# Designing a minibinder against tail completion protein gp17

The target is tail completion protein gp17 from an unclassified Sphingobium, and the sequence used may be a single domain of it. The site spans a helix, a short stretch of strand and nearby loops, faced by two helices of a 72-residue binder.

Target: MIDTDFYIALSSAIGALKAYPNIAAKNANAPFVVYQRVSTQRSTTLDGPDGLAVASYRVDIYAKSLLEAQQIAYTACVELVSYKSDSIHYITIINEQDGSDVSGSPDLYRIILDIDASYSWL

Starting binder: SIMAKFAQIFKNIIENYQERVEYLKELYKNNPGSYTKAEFEQDMADAYQLMLDMLEAAFREMSRQIKEALNQ

In silico complex, binder last:
Amino acid sequence: MIDTDFYIALSSAIGALKAYPNIAAKNANAPFVVYQRVSTQRSTTLDGPDGLAVASYRVDIYAKSLLEAQQIAYTACVELVSYKSDSIHYITIINEQDGSDVSGSPDLYRIILDIDASYSWL
Amino acid sequence: SIMAKFAQIFKNIIENYQERVEYLKELYKNNPGSYTKAEFEQDMADAYQLMLDMLEAAFREMSRQIKEALNQ
Repeated sequence: MIDTDFYIALSSAIGALKAYPNIAAKNANAPFVVYQRVSTQRSTTLDGPDGLAVASYRVDIYAKSLLEAQQIAYTACVELVSYKSDSIHYITIINEQDGSDVSGSPDLYRIILDIDASYSWL
Repeated sequence: SIMAKFAQIFKNIIENYQERVEYLKELYKNNPGSYTKAEFEQDMADAYQLMLDMLEAAFREMSRQIKEALNQ
């Protein structure tokens, strides 16, 4: 399954940091990462599907400082763009943005990554 | 090292499972009448299966990285 394979790729890229599918644990300690597949696009030709797909992920990196979140994001991106496995052919970093909630007294900073994983589904 | 990295990944997979189990127990305890025993048992089984699937994927990837390193 692509979500399991993406988890392993992400965990490899961020080392010892905790990565959570969809929702972090209630008492998650920063820094941590949350990931979610937001879409899957399957390639189709005039002769039908070619067996290729792209899973698009939102990856939220939470840390106690903006610099720490940015450093984790940079390291993760460097490791992910060179990642390959039997299932994942290549990973593309689509976007990076600051998503920190600064209304009131912010507890955590957040960097949001949009990442595509190209893989074979057939 | 490859082994040190994957030891942490295995630990994280198990901890995510344990944290999910604690969340499900609290959800069942705090939502009588709206979260059924059948739903709870299915969610518990799904959490366990996800942990097993993730451990298998981690082991396959660790094995792949070790094999690649030995061929270099």

Binder helix 1 runs past target Tyr7, Ser11 and Ala16 to Tyr20, while helix 2 meets target Asp5, Tyr7, Ile8 and Tyr83 to Ser85. All structures and outcomes here are computed, and none has been confirmed by experiment. Every change is to the binder, and each trial is compared with the working design, the best so far.

## Trial 1: L27E, E61Q

Binder Leu27 in helix 1 has no stable target contact. Glu61 in helix 2 rests against target Ile8 and Tyr83 and hydrogen-bonds to the latter. Against the starting design, predicted binding favors the variant, which becomes the working design.

Gln61 keeps those contacts, reaches target Ser85 and hydrogen-bonds to the target Lys84 backbone. Binder Arg64 trades its own bond to that backbone for a salt bridge with target Asp86. An amide can donate a hydrogen bond where a carboxylate cannot, which may explain the gain, though Glu27 could contribute from outside the interface.

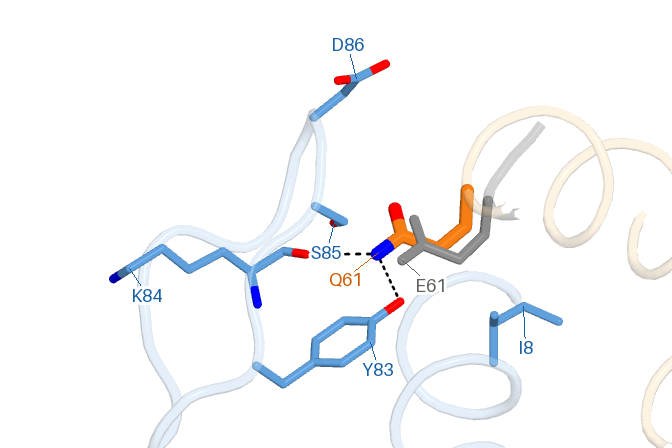
E61Q near target Ile8, Tyr83 and Lys84, with the old side chain gray, the new one orange and target residues blue. These views use one predicted model apiece and draw its polar contacts as dashes; the text goes by what most predictions agree on, which may be fewer bonds.

## Trial 2: E19L

Binder Glu19 in helix 1 forms a salt bridge with target Lys18 and a hydrogen bond with target Tyr20. All told, the variant is predicted to bind much more weakly.

Leu19 only grazes target Tyr20 and Ala25. A hydrocarbon side chain can replace neither polar interaction, which probably accounts for the loss.

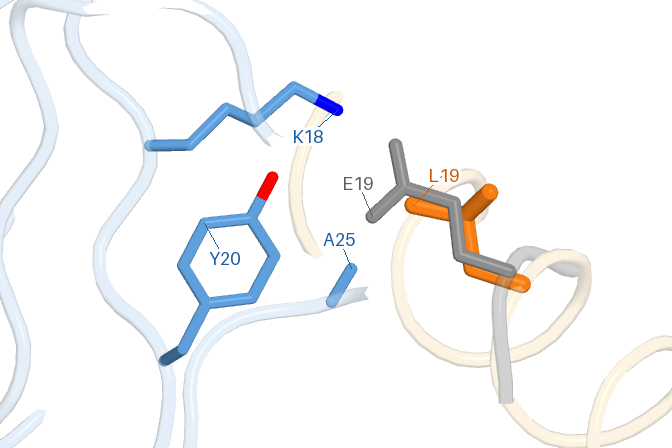
E19L beside target Lys18, Tyr20 and Ala25.

## Trial 3: I13V, E15D, D53S, Q61V

In helix 1, binder Ile13 contacts target Tyr7 and Glu15 pairs with target Lys18. In helix 2, Asp53 brushes target Thr4 and Gln61 bonds to target Tyr83 and Lys84. Changes logged; predicted affinity worsens sharply.

The shorter Val13 and Asp15 hardly reach their partners, and Ser53 stays marginal. Val61 still touches target Ile8 and Tyr83 but makes no hydrogen bonds. Lost reach and lost polarity could both be responsible.

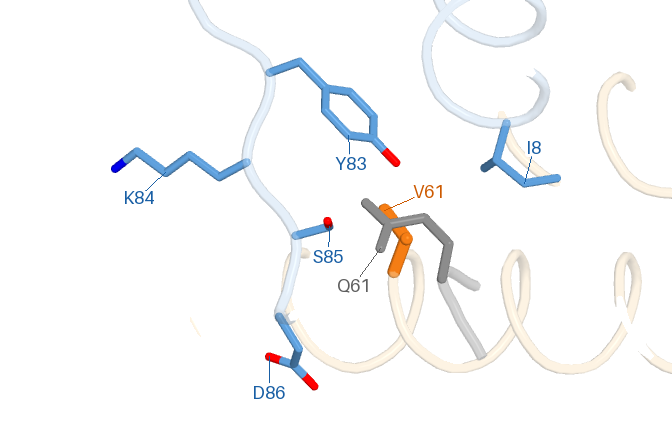
Q61V near target Ile8, Tyr83 and Lys84.

## Trial 4: M54L

Binder Met54 in helix 2 lies against target Thr4 and Tyr7. For modelled binding, M54L is beneficial, and it joins the working design.

Leu54 touches the same residues, and binder Asn12 gains a hydrogen bond to the target Ala16 backbone. Leucine is less flexible than methionine and may fill this spot at a lower cost in motion.

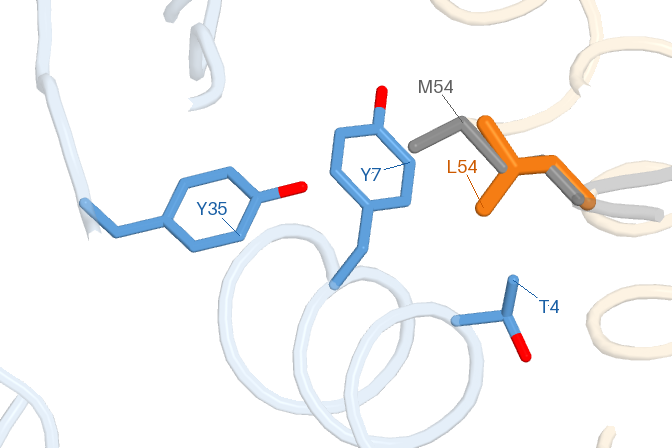
M54L beside target Thr4 and Tyr7.

## Trial 5: N16V, E19Y

Binder Asn16 in helix 1 hydrogen-bonds to the target Ala19 backbone and leans on target Tyr20, while Glu19 holds target Lys18 and Tyr20. In predicted binding, the advantage goes to the working design.

Val16 still contacts target Tyr20, and Tyr19 lies against target Tyr20 and Ala25, but the polar bonds at both positions disappear. The ring's packing may offer partial compensation, since the drop is smaller than with Leu19.

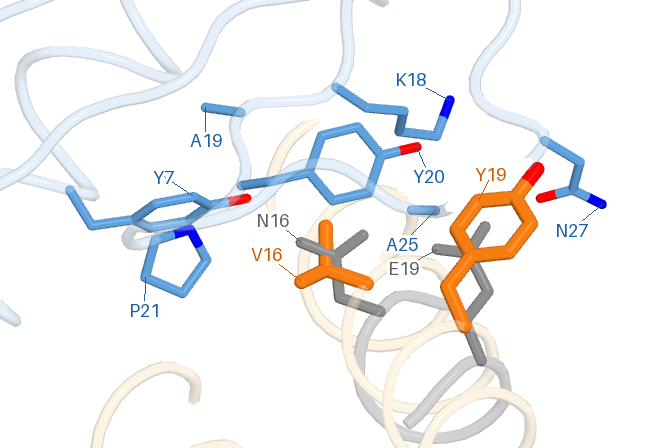
N16V and E19Y near target Lys18, Ala19, Tyr20 and Ala25.

## Trial 6: Y28L, Q65E

Binder Tyr28 in helix 1 makes no lasting target contact, and Gln65 in helix 2 just skims target Tyr83. Overall, the variant is expected to bind about the same, and the working design stands.

Leu28 and Glu65 remain equally peripheral, which fits the tie.

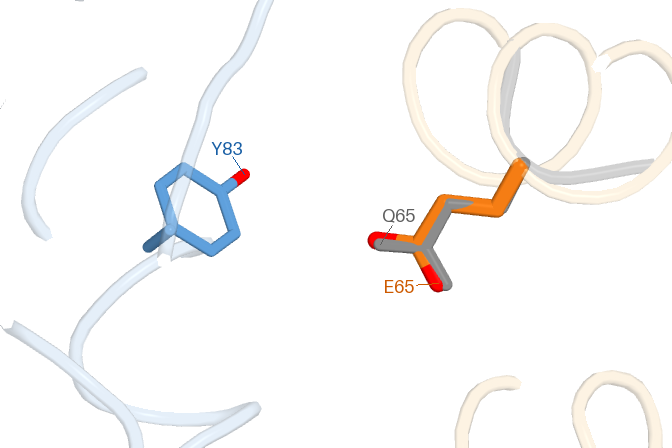
Q65E beside target Tyr83.

## Trial 7: Y28L, Y48K, R64Y, Q65E

The previous pair returns with two more changes in helix 2. Binder Tyr48 has no stable target contact, while Arg64 touches target Ser85 and pairs with target Asp86. Changes logged; predicted affinity improves, and all four are carried forward.

Tyr64 gives up the salt bridge and lies along target Lys84, Ser85 and Asp86. Binder Ala57 gains contact with target Thr4, and Arg60 forms a salt bridge with target Asp5. The earlier tie points toward R64Y or Y48K. A broad ring covering the loop is the more direct explanation, as Lys48 stays off the target, but neither change is isolated.

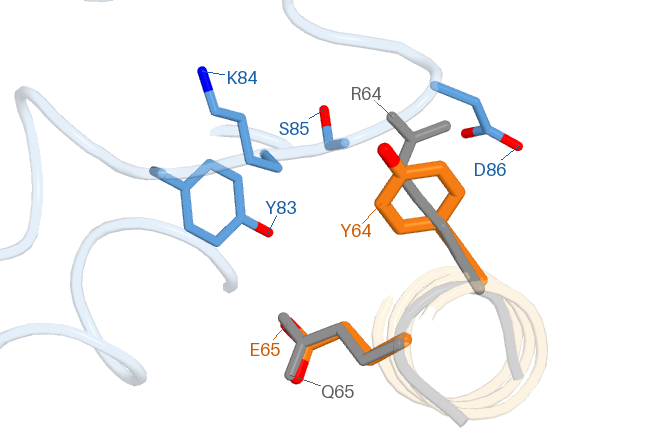
R64Y and Q65E near target Tyr83, Lys84, Ser85 and Asp86.

## Trial 8: I13E, D53E

Binder Ile13 sits against target Tyr7, and Asp53 is at the fringe of target Thr4. For computed binding, the pair is very harmful.

Glu13 scarcely meets the tyrosine, and Glu53 remains marginal. Binder Asn16 and Glu19 lose their hydrogen bonds to target Ala19 and Tyr20. A charge in place of nonpolar packing may unseat helix 1.

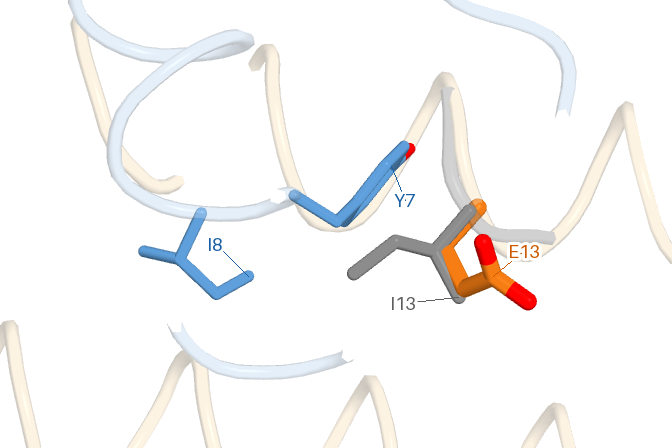
I13E beside target Tyr7 and Ile8.

## Trial 9: F6M, I13L, E19Y, R60M

Binder Phe6 in helix 1 grazes target Ile8, and Ile13 contacts target Tyr7. Glu19 and Arg60 form salt bridges with target Lys18 and Asp5, respectively. The binding prediction strongly favors the working design.

Leu13 preserves its contact, but Met6 and Met60 have no firm partner, and Tyr19 reaches only target Ala25. Removing charge pairs from both helices is a plausible cause.

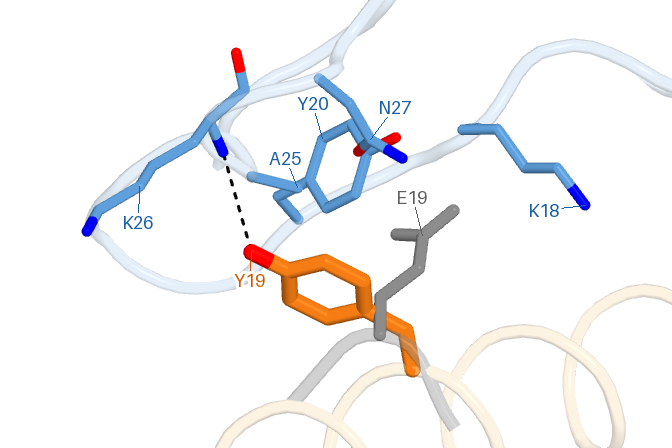
E19Y near target Lys18, Tyr20 and Ala25.

## Trial 10: I9P

Binder Ile9 in helix 1 rests on target Ser11. On balance, the variant is predicted to bind far more weakly.

Pro9 only brushes target Tyr7 and Ser11, and binder Asn12 loses its bond to the target Ala16 backbone. Proline lacks the backbone NH that a helix relies on, so distortion probably adds to the lost packing.

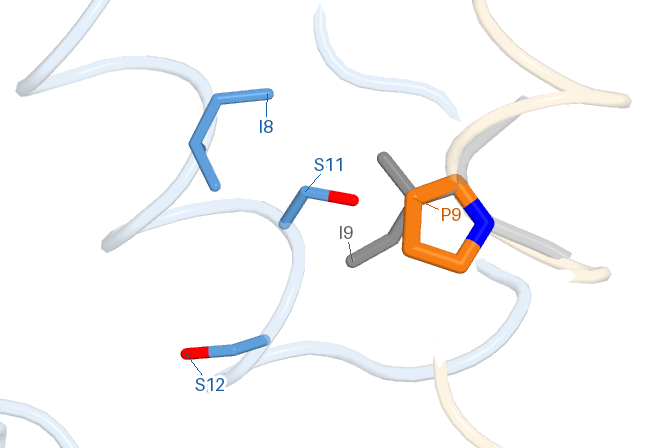
I9P near target Ile8, Ser11 and Ser12.

## Trial 11: F6T, N16I, E19Y, L54W

Binder Phe6 skims target Ile8, Asn16 and Glu19 bond to the target's Lys18 to Tyr20 stretch, and Leu54 meets target Thr4 and Tyr7. Changes logged; expected affinity falls steeply.

Thr6 loses touch, while Ile16 lies against target Lys18 and Tyr20. Tyr19 reaches target Ala25 to Asn27, bonding to the Lys26 backbone, and Trp54 extends to target Pro21. This wider coverage apparently cannot replace the original polar bonds, though tryptophan's bulk may also hurt.

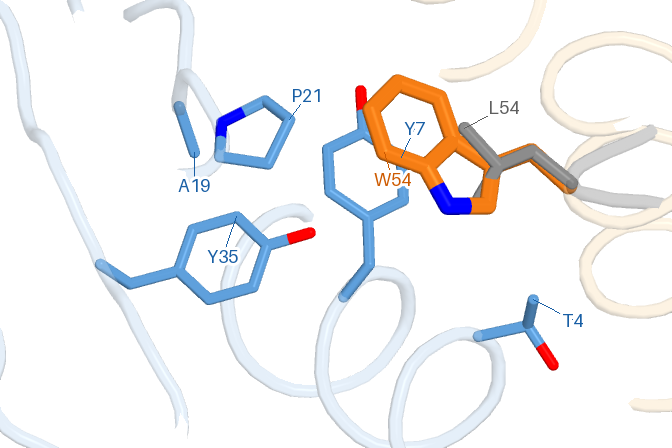
L54W near target Thr4, Tyr7 and Pro21.

## Trial 12: I9H, E15Y

Binder Ile9 contacts target Ser11, and Glu15 forms a salt bridge with target Lys18. For predicted binding, these changes are highly detrimental.

His9 keeps its contact and hydrogen-bonds to target Ser12, but Tyr15 finds no stable partner. Binder Gln8 and Asn12 also lose contacts with the target loop at Ala16 and Lys18. The missing charge pair or the fit of histidine could be loosening this region.

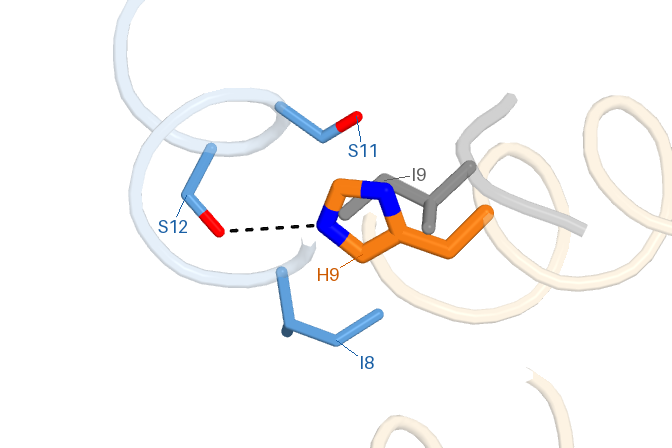
I9H beside target Ser11 and Ser12.

## Trial 13: Q8S, E15D, A57G, E65P

In helix 1, binder Gln8 touches target Ala16 and Glu15 pairs with target Lys18. In helix 2, Ala57 nestles against target Thr4 and Ile8, and Glu65 grazes target Tyr83. Modelled binding gives the working design a large advantage.

Ser8, Asp15 and Gly57 retain only glancing contacts, and Pro65 has no steady one. Shorter side chains likely leave gaps, while glycine and proline may destabilize helix 2.

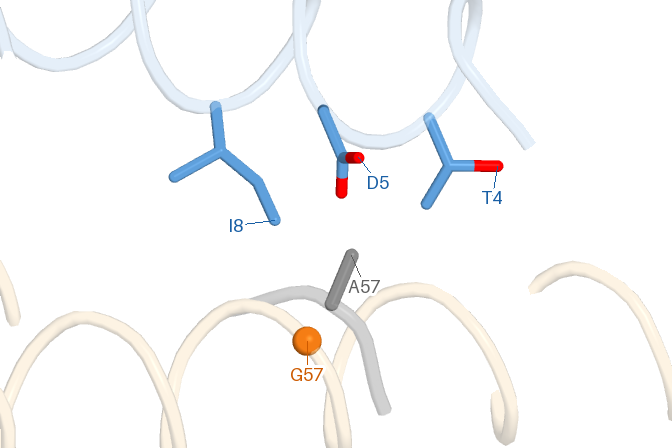
A57G near target Thr4, Asp5 and Ile8.

## Trial 14: N16G, Y64R

Binder Asn16 engages target Ala19 and Tyr20, and Tyr64 covers target Lys84 to Asp86. Taken together, the changes are predicted to weaken binding.

Gly16 loses both partners. Arg64 restores the salt bridge with target Asp86 and bonds to the target Lys84 backbone, yet the design still slips. The emptied position 16 is a likely contributor.

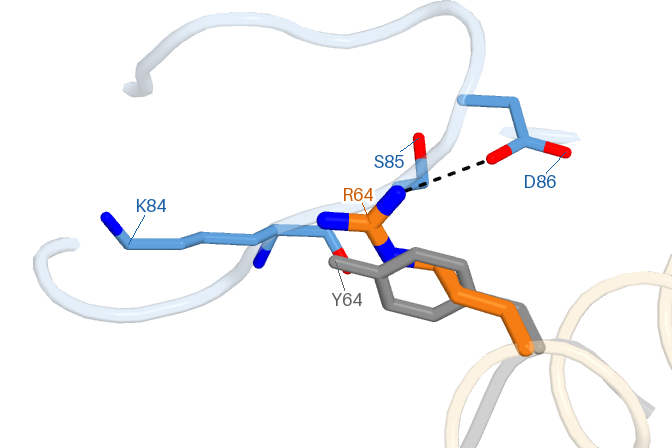
Y64R beside target Lys84, Ser85 and Asp86.

## Trial 15: Q61R, Y64R

Binder Gln61 bonds to target Tyr83 and Lys84 and touches target Ile8 and Ser85, while Tyr64 lines the same loop. Changes logged; computed affinity worsens.

Arg61 keeps the hydrogen bonds but loses target Ser85. Arg64 pairs with target Asp86, while binder Arg60 lets go of target Asp5. Clustered arginines may repel one another. Both returns to Arg64 fare worse, consistent with a preference for tyrosine, though each includes another change.

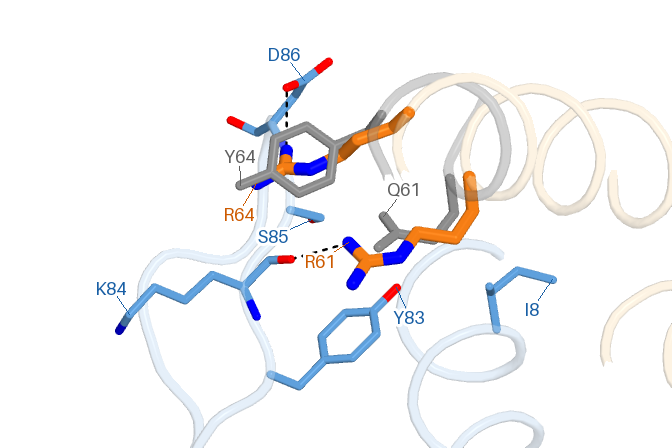
Q61R and Y64R near target Ile8 and Tyr83 to Asp86.

## Trial 16: I9T, N16E, D53H, R60T

Binder Ile9 meets target Ser11, Asn16 engages target Ala19 and Tyr20, Asp53 brushes target Thr4, and Arg60 pairs with target Asp5. For expected binding, the set is harmful.

Thr9 hydrogen-bonds to target Ser11, and Glu16 keeps the backbone bond while adding one to target Tyr7. His53 stays marginal, and Thr60 loses contact. The missing salt bridge, or the cost of stripping water from the new polar groups, may outweigh the added bonds.

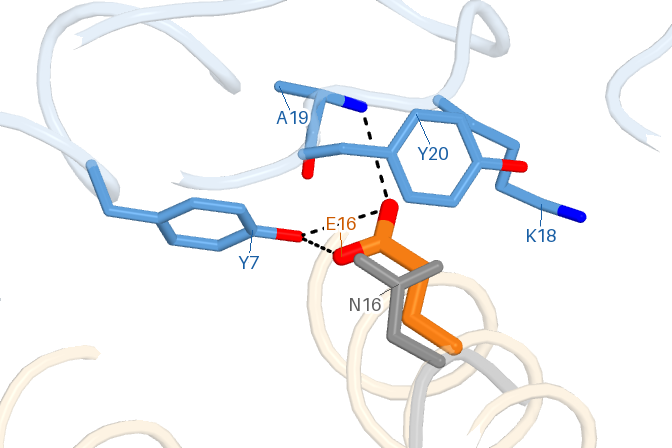
N16E near target Tyr7, Lys18, Ala19 and Tyr20.

## Trial 17: A58M

Binder Ala58 in helix 2 lightly touches target Ile8. Against the working design, predicted binding is a tie, and the change is not kept.

Met58 makes no closer contact, so its extra length appears to go unused. Helix 1 gains some contacts and loses others.

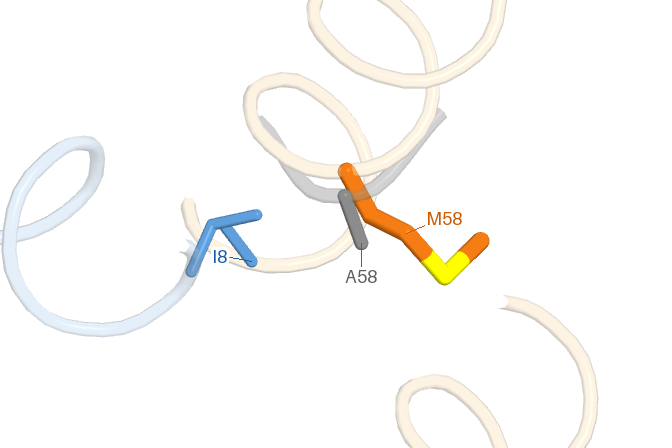
A58M beside target Ile8.

## Trial 18: N12V, E65V

Binder Asn12 in helix 1 hydrogen-bonds to the backbone of target Ala16 and Leu17 and touches target Lys18. Glu65 skims target Tyr83. All told, the variant is predicted to bind much more weakly.

Val12 contacts only target Ala16, and Val65 has no stable partner. Binder Glu15 loses its salt bridge and Asn16 its backbone bond. Given how peripheral position 65 is, losing the Asn12 amide is the likelier cause.

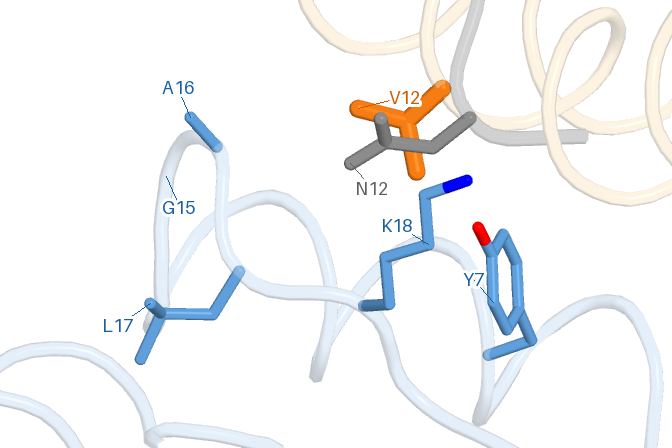
N12V near target Ala16, Leu17 and Lys18.

## The final design

The best design comes from trial 7 and carries L27E, Y28L, Y48K, M54L, E61Q, R64Y and Q65E. Its interface is modelled with confidence, and it is predicted to bind far better than the start.

Final binder: SIMAKFAQIFKNIIENYQERVEYLKEELKNNPGSYTKAEFEQDMADAKQLMLDLLEAAFRQMSYEIKEALNQ

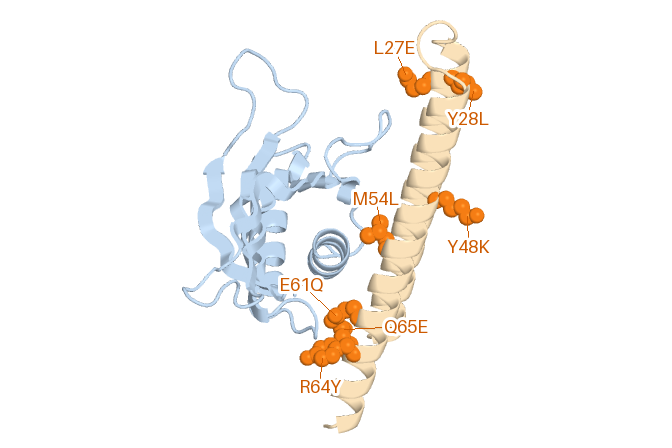
The final complex, with the target pale blue, the binder pale orange and side chains that differ from the start as orange spheres.

## What this target wants

On binder helix 1, the predictions favor amides at Asn12 and Asn16 to bond with the target backbone at Ala16, Leu17 and Ala19. They favor glutamates at positions 15 and 19, long enough to pair with target Lys18. Ile9 and Ile13 supply nonpolar packing against target Ser11 and Tyr7.

On helix 2, they favor compact nonpolar Leu54 and Ala57 against target Thr4, Tyr7 and Ile8, with Arg60 opposite target Asp5. Gln61 offers a neutral amide to target Tyr83 and the Lys84 backbone, and Tyr64 lays a ring along that loop. Of these preferences, those for Ile9, Glu19 and Leu54 rest on single changes, while the others are inferred from combined changes and contacts.

The predictions argue against hydrophobic replacements for the polar residues of helix 1, a charge at position 13, shortened contact side chains, and proline or glycine within the helices. Extra bulk or new hydrogen bonds are not expected to be enough when they come at the cost of the existing contacts.